Designing a minibinder for a HAMP domain-containing histidine kinase from Bacteroidota

Target kinase sequence, possibly a single domain: MQIQQITSTLFPPKNPTLHTIVNELIHDAAALAVHNRNFVINNIPADLRIEANGTIVTSVLSKLFNTVFRHTQNSGILISAKVYGMVVLVQVKSNGQISPALPEDLGHASQKARTTGGVVEVVHYENKEASVAYCFLNVAAVA

Starting binder: MSKEKKEIEKLLPKLKKALEKIKKAKGSNEKLIDEFEKIMEELVKLMYRYMRRNNNGRRFIFFILFDLDYLIDIAEEKKQ

A model of the two together, with the target as the first chain:
Amino acid sequence: MQIQQITSTLFPPKNPTLHTIVNELIHDAAALAVHNRNFVINNIPADLRIEANGTIVTSVLSKLFNTVFRHTQNSGILISAKVYGMVVLVQVKSNGQISPALPEDLGHASQKARTTGGVVEVVHYENKEASVAYCFLNVAAVA
Amino acid sequence: MSKEKKEIEKLLPKLKKALEKIKKAKGSNEKLIDEFEKIMEELVKLMYRYMRRNNNGRRFIFFILFDLDYLIDIAEEKKQ
């Protein structure tokens, strides 16, 4: 028996990193981003792991990214995350013009986020471009 | 009604004031950062307890974090 097989049995695989999930989602939406002449930067911390339901988080982020990429043109898009205890807050910021129709089109992402107690919201501030944020509680899904 | 919600509402103005001091300071100031981090640590503990005890508490907390995260980003952009 090889040492790596024994190690895998005793130490189950780690949960996926958010950085990896986001990279895959950006690749999946690359044609849309290129079509709108956007460039996307994944600035998610490399060691942030998802303890929550990864399928739901990925689905929300997929809907969120596709909506933002569709409503943004000729821009840099920065995807980042911060951790507040057990809460993860993901932000998608654009330095260009974001369509005023974007908040209405986030409905599907927001609805999906609510199934796990998360929230998707557009944040507006004076003299700043719009930012789309997704908050979720990063704990294992239990009752 | 929750003890945690009242404490959170008392801490928020203090946290925002600490963050404004960091934003207005020229250069990095470790004392101001330490003050902010102490308040934030207490706030995060209260937020978690509130969310665990109140099914509607997650939305209240997440909207607070949206606002604070924006203010933190602005303060961080002022530093190099």

All structures and outcomes here are model predictions; none comes from an experiment.

Problem 1. How does the starting binder respond to F62->L, F63->V and D73->F?

Solution. Predicted binding is reduced, so the start remains the running best. On binder helix 3, F62 lies against target V87, V119 and C135, F63 meets target E121, and D73 forms salt bridges with target K82 and K93. The variant cannot be placed reliably, so lost packing and charge pairing are only possible causes.

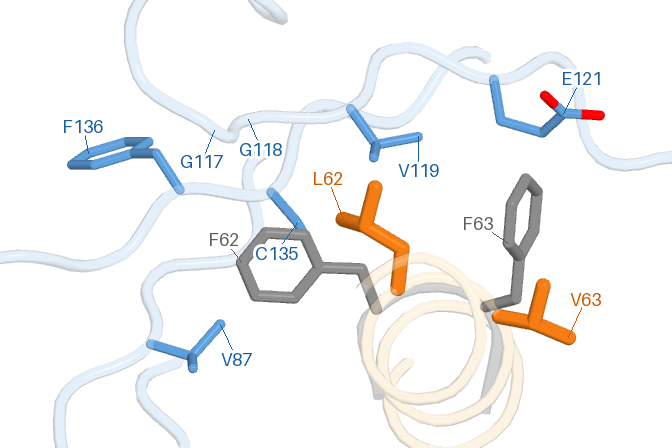
F62->L and F63->V, overlaid on the earlier pose near target V119, E121 and C135, with old side chains gray, new ones orange and target residues blue. In every panel, a dashed line is a polar contact in that particular model; a bond that most other predictions lack is treated as absent in the text.

Problem 2. What follows from the binder swaps R58->N, L65->Y and Y70->M?

Solution. Predicted binding is much weaker. Originally, R58 hydrogen-bonds to the backbone of target T116, L65 rests on target Y84 and V87, and Y70 meets target Y125. No dependable pose emerges, but asparagine may fall short of the backbone, or tyrosine may crowd the leucine site.

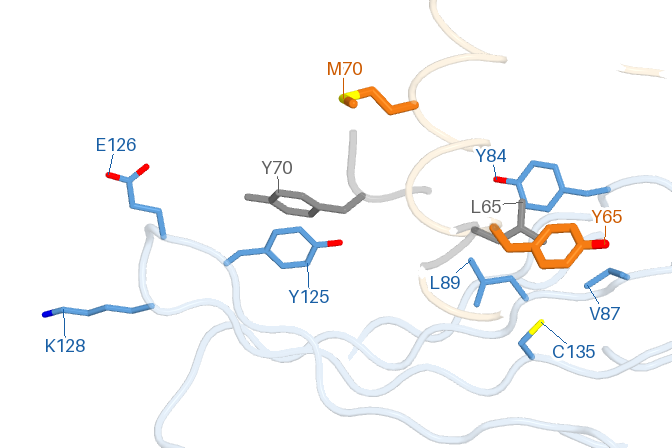
L65->Y and Y70->M near target Y84, V87 and Y125.

Problem 3. Does the binder benefit from F66->W and I72->E?

Solution. The pair is computed to be unfavorable. F66 covers a largely nonpolar patch including target L89, V123 and A133, while I72 touches target Y84. The new arrangement is uncertain; tryptophan may be too bulky, or glutamate may suit the target's ring poorly.

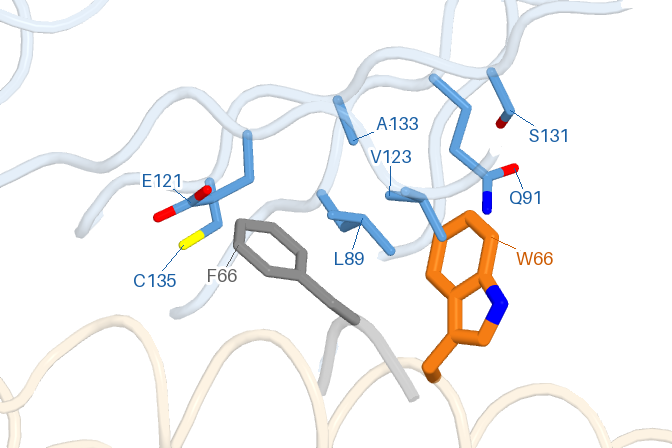
F66->W beside target L89, V123 and A133.

Problem 4. How does the binder fare with I72->F and E76->Y?

Solution. It scores far below the running best. Aromatic rings replace I72, beside target Y84, and E76, which only grazes target K82. Added bulk or lost negative charge could matter, though there is no trustworthy pose to check.

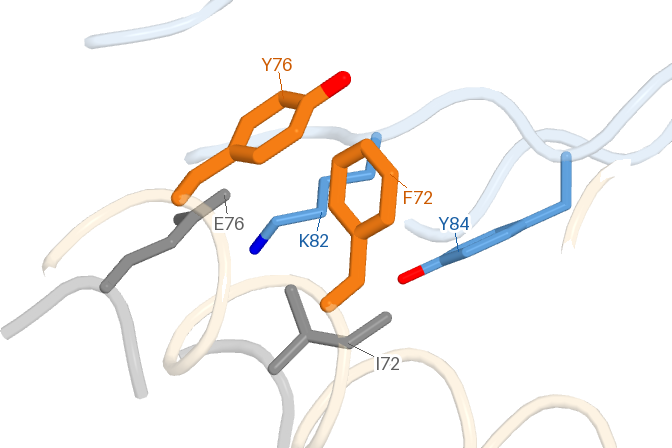
I72->F and E76->Y, overlaid on the earlier pose near target K82 and Y84.

Problem 5. What do M51->F, I72->V and D73->N do for the binder?

Solution. Predicted binding is improved, and this becomes the running best. On binder helix 2, M51 hardly reaches the target, whereas F51 lies against target G118, V119 and C135 through L137. V72 loosens contact with target Y84, and N73 gives up the aspartate's salt bridges. The binder also shifts. The ring's nonpolar packing plausibly outweighs the losses, but this round isolates no swap.

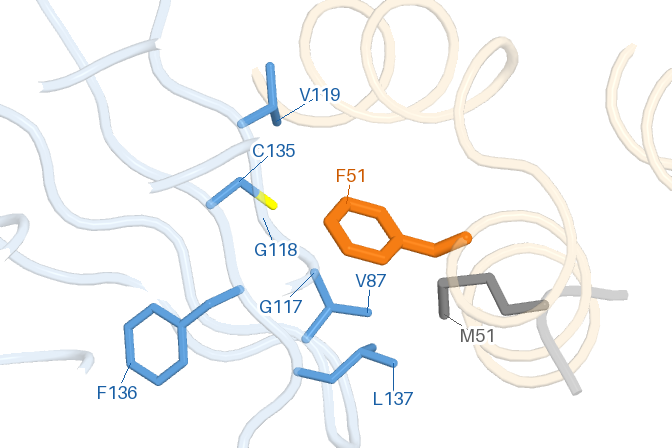
M51->F near target V119, C135, F136 and L137.

Problem 6. What happens when the binder takes F66->T and L68->W?

Solution. Predicted binding is weaker. F66 contacts target L89, Q91 and V123, while T66 makes no lasting contact. W68 meets target Y84 just as leucine does, and the binder sits differently. Losing the ring at 66 is a likely contributor.

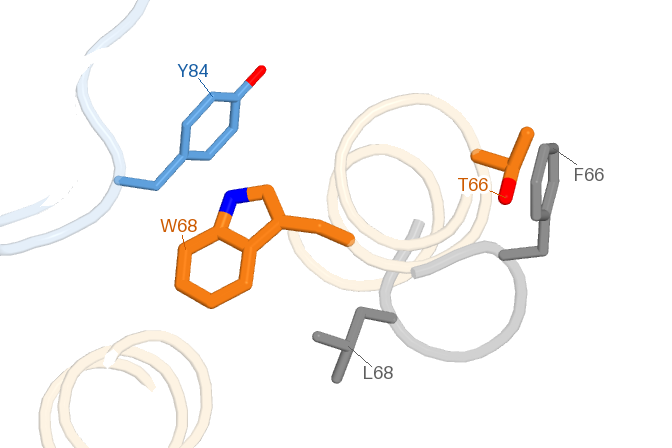
F66->T and L68->W with target Y84, the old binder overlaid on the new pose.

Problem 7. How do the binder swaps F62->I, L65->M and L68->F turn out?

Solution. They are predicted to be very harmful. In the running best, F62 spans target strand residues including L89, V119 and C135, and both leucines touch target Y84. Reshaping all three may spoil the fit, but the variant's placement is too uncertain to tell.

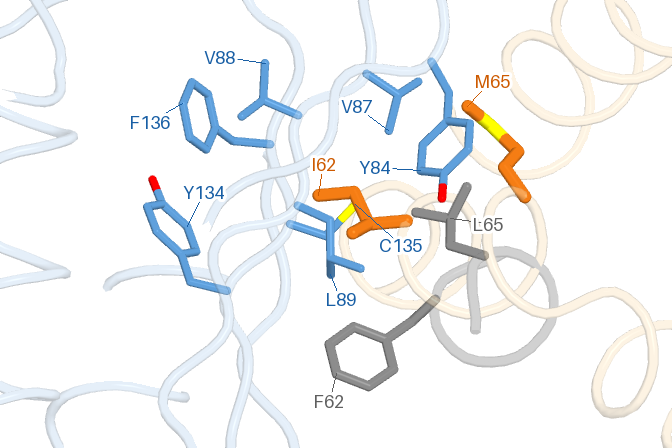
F62->I and L65->M, overlaid on the earlier pose near target Y84, L89 and C135.

Problem 8. What does binder F66->Y do alone?

Solution. It scores below the running best. Tyrosine keeps contact with target Q91 and V123 and hydrogen-bonds to target S131, but leaves target L89. Target K82 trades its salt bridge from binder D69 to E76. The hydrogen bond apparently fails to repay these changes.

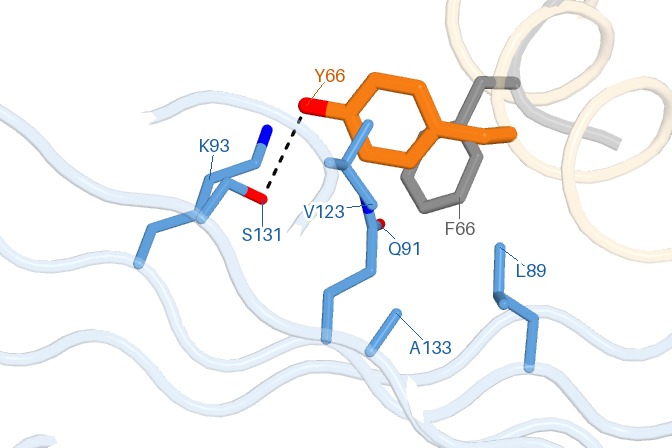
F66->Y among target L89, Q91, V123 and S131.

Problem 9. Where do M40->G, Y48->R and F62->Y leave the binder?

Solution. Predicted binding is greatly reduced. On helix 2, M40 touches target Y84 and Y48 covers target M86 and L137. Glycine removes a side chain and may loosen the helix, while arginine and the hydroxyl at 62 bring polarity to mostly nonpolar surfaces. Without a credible pose, these explanations remain guesses.

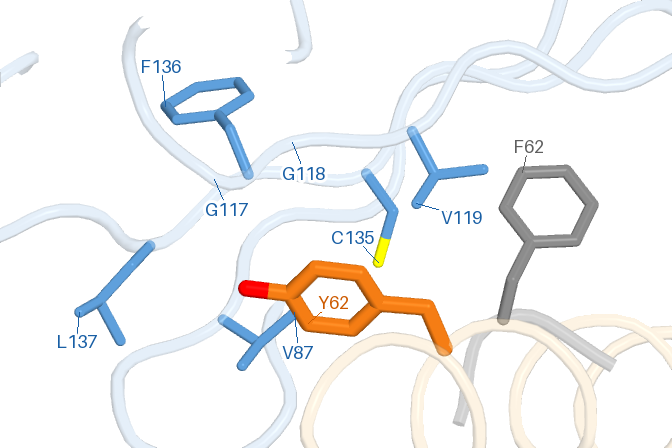
F62->Y near target V87, V119 and C135.

Problem 10. What is the effect of binder F51->L, F62->L and L65->M?

Solution. The combination is computed to be strongly unfavorable. It removes both rings covering target V119 and C135 and alters the side chain against target Y84 and L89. Thinner packing may be responsible, although the model settles on no clear arrangement.

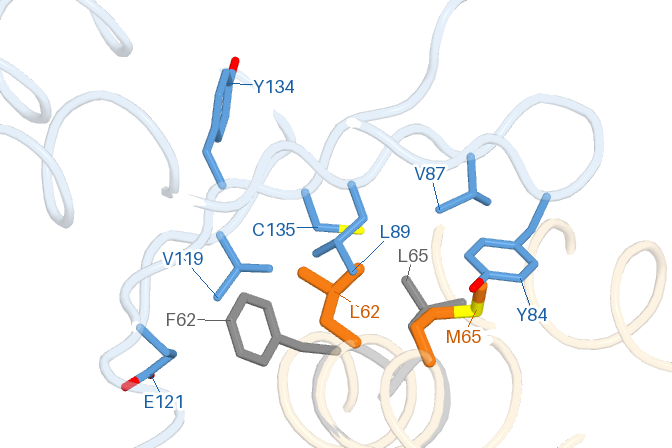
F62->L and L65->M, overlaid on the earlier pose near target Y84, L89 and V119.

Problem 11. How does the binder respond to F62->A and F63->H?

Solution. Predicted binding is much stronger, and both swaps join the running best. A62 only brushes the patch that F62 covered. H63 keeps the contact with target E121, adds a hydrogen bond to it, and reaches target V123. Binder F51 gains target V87 and binder F66 gains target H124 and S131, though binder D69 loses its salt bridge. A smaller residue may let the helix settle while histidine satisfies the carboxylate, but their contributions cannot be separated.

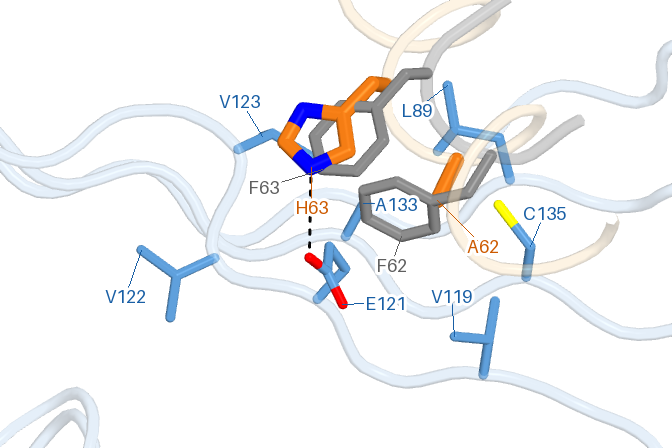
F62->A and F63->H facing target V119, E121 and V123.

Problem 12. Does binder A62->V make a difference?

Solution. Predicted binding is essentially unchanged, so alanine stays. Valine sits more fully against target V119, E121, A133 and C135, but binder L65 loses target L89. The gain and loss may cancel.

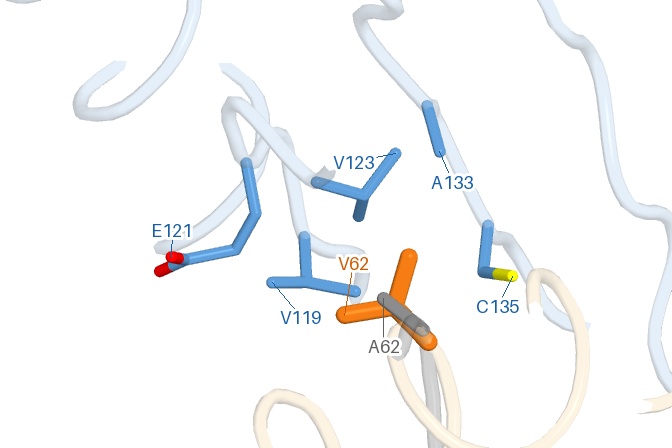
A62->V beside target V119, E121, A133 and C135.

Problem 13. What comes of binder L68->V?

Solution. The swap is predicted to be helpful and enters the running best. Both side chains merely skim target Y84, and binder L65 loses contact with target V87. The contacts do not explain the gain.

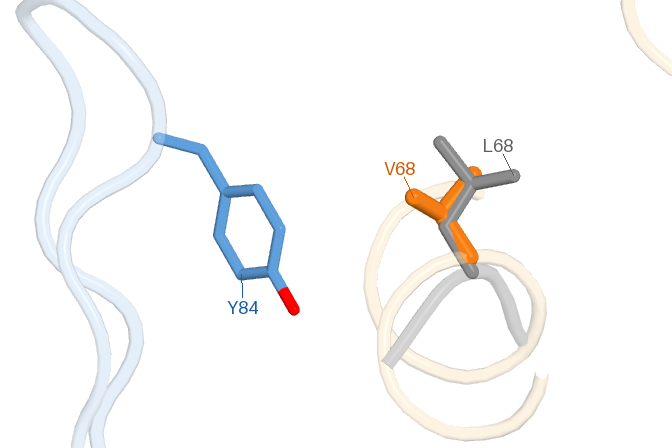
L68->V beside target Y84.

Problem 14. How does binder R59->K compare?

Solution. It is predicted to be harmless but offers no clear gain, so arginine stays. Lysine still lies against target E121 without the salt bridge, and binder L65 regains target V87. That bridge seems dispensable here.

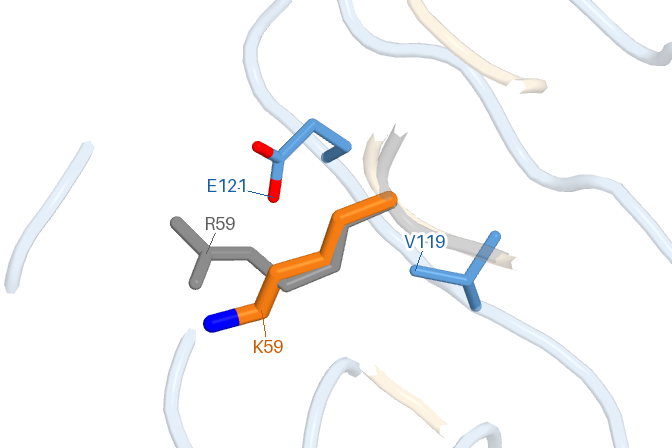
R59->K near target V119 and E121.

Problem 15. What does L65->F do to the binder?

Solution. The variant scores far below the running best. Phenylalanine keeps leucine's contacts with target Y84 and L89 and adds V87 and C135, while binder N73 hydrogen-bonds to target K82. However, binder N55 loses target R114, and binder R58 loses its packing and backbone hydrogen bond at target G118. The larger ring may lever the start of helix 3 away.

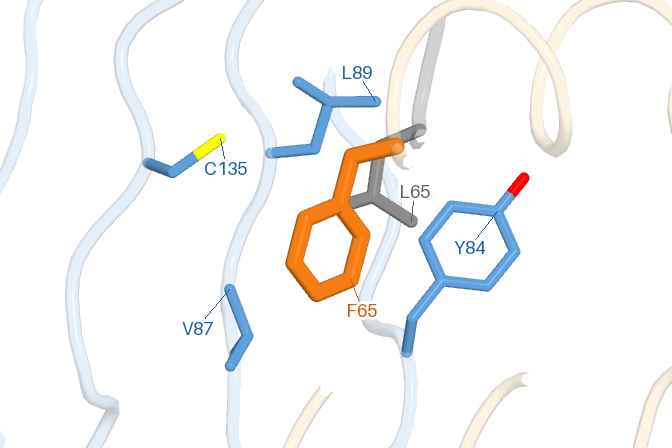
L65->F among target Y84, V87, L89 and C135.

Problem 16. What results from pairing V44->S with F66->Y in the binder?

Solution. Predicted binding is about the same, and neither swap is kept. S44 touches target Y84 more lightly than valine does. Y66 retains the ring's contacts with target V123, H124 and S131 and adds a hydrogen bond to H124. The contrast with round 8 may reflect the ring's changed surroundings or the accompanying serine.

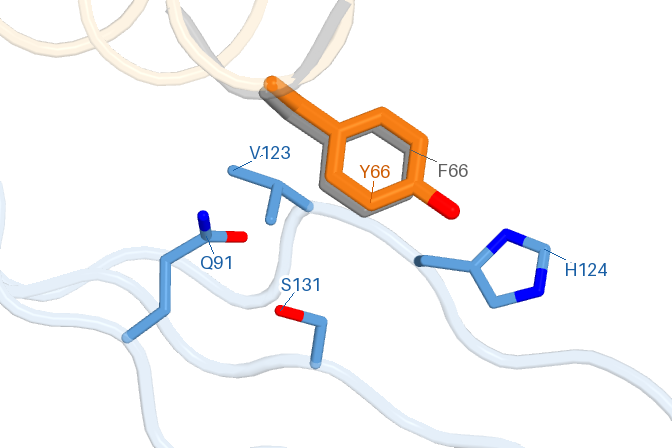
F66->Y near target V123, H124 and S131.

The overall best design comes from round 13 and carries M51->F, F62->A, F63->H, L68->V, I72->V and D73->N. Its predicted binding is much stronger than the start's, and its interface is modelled with confidence.

Final binder: MSKEKKEIEKLLPKLKKALEKIKKAKGSNEKLIDEFEKIMEELVKLMYRYFRRNNNGRRFIAHILFDVDYLVNIAEEKKQ

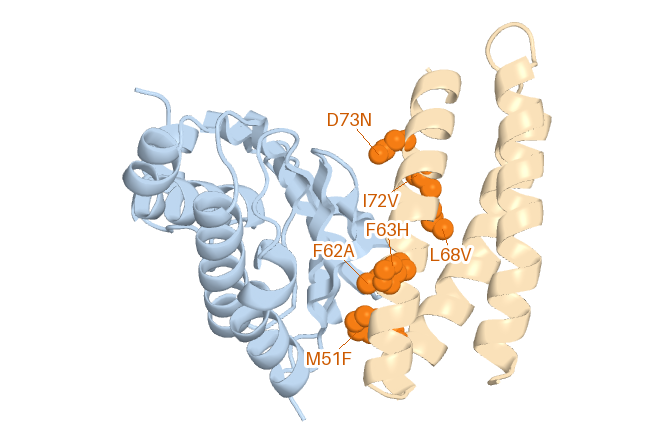
The final complex, with the target pale blue, the binder pale orange and side chains that differ from the start as orange spheres.

The predictions favor a binder that covers the target's nonpolar strand surface with carefully sized side chains. On helix 2, F51 covers target V87, V119 and C135 through L137, with Y48 on target M86 and L137, and M40 and V44 on target Y84. On helix 3, they favor a small residue at 62 alongside histidine at 63, leucine at 65, a phenylalanine-sized ring at 66, and valine at 68.

Polar contacts complete the modelled interface: binder R58 bonds to the target backbone at R114 and G118, binder H63 and R59 engage target E121, binder D69 bonds to target Y84 and Q91, and binder E76 pairs with target K82.

The clearest thing to avoid is an aromatic ring at binder position 65, despite the extra contacts phenylalanine makes. The predictions also disfavor threonine or tryptophan at 66, leucine at 51, and rings at 72 and 76, although that evidence comes only from combined swaps.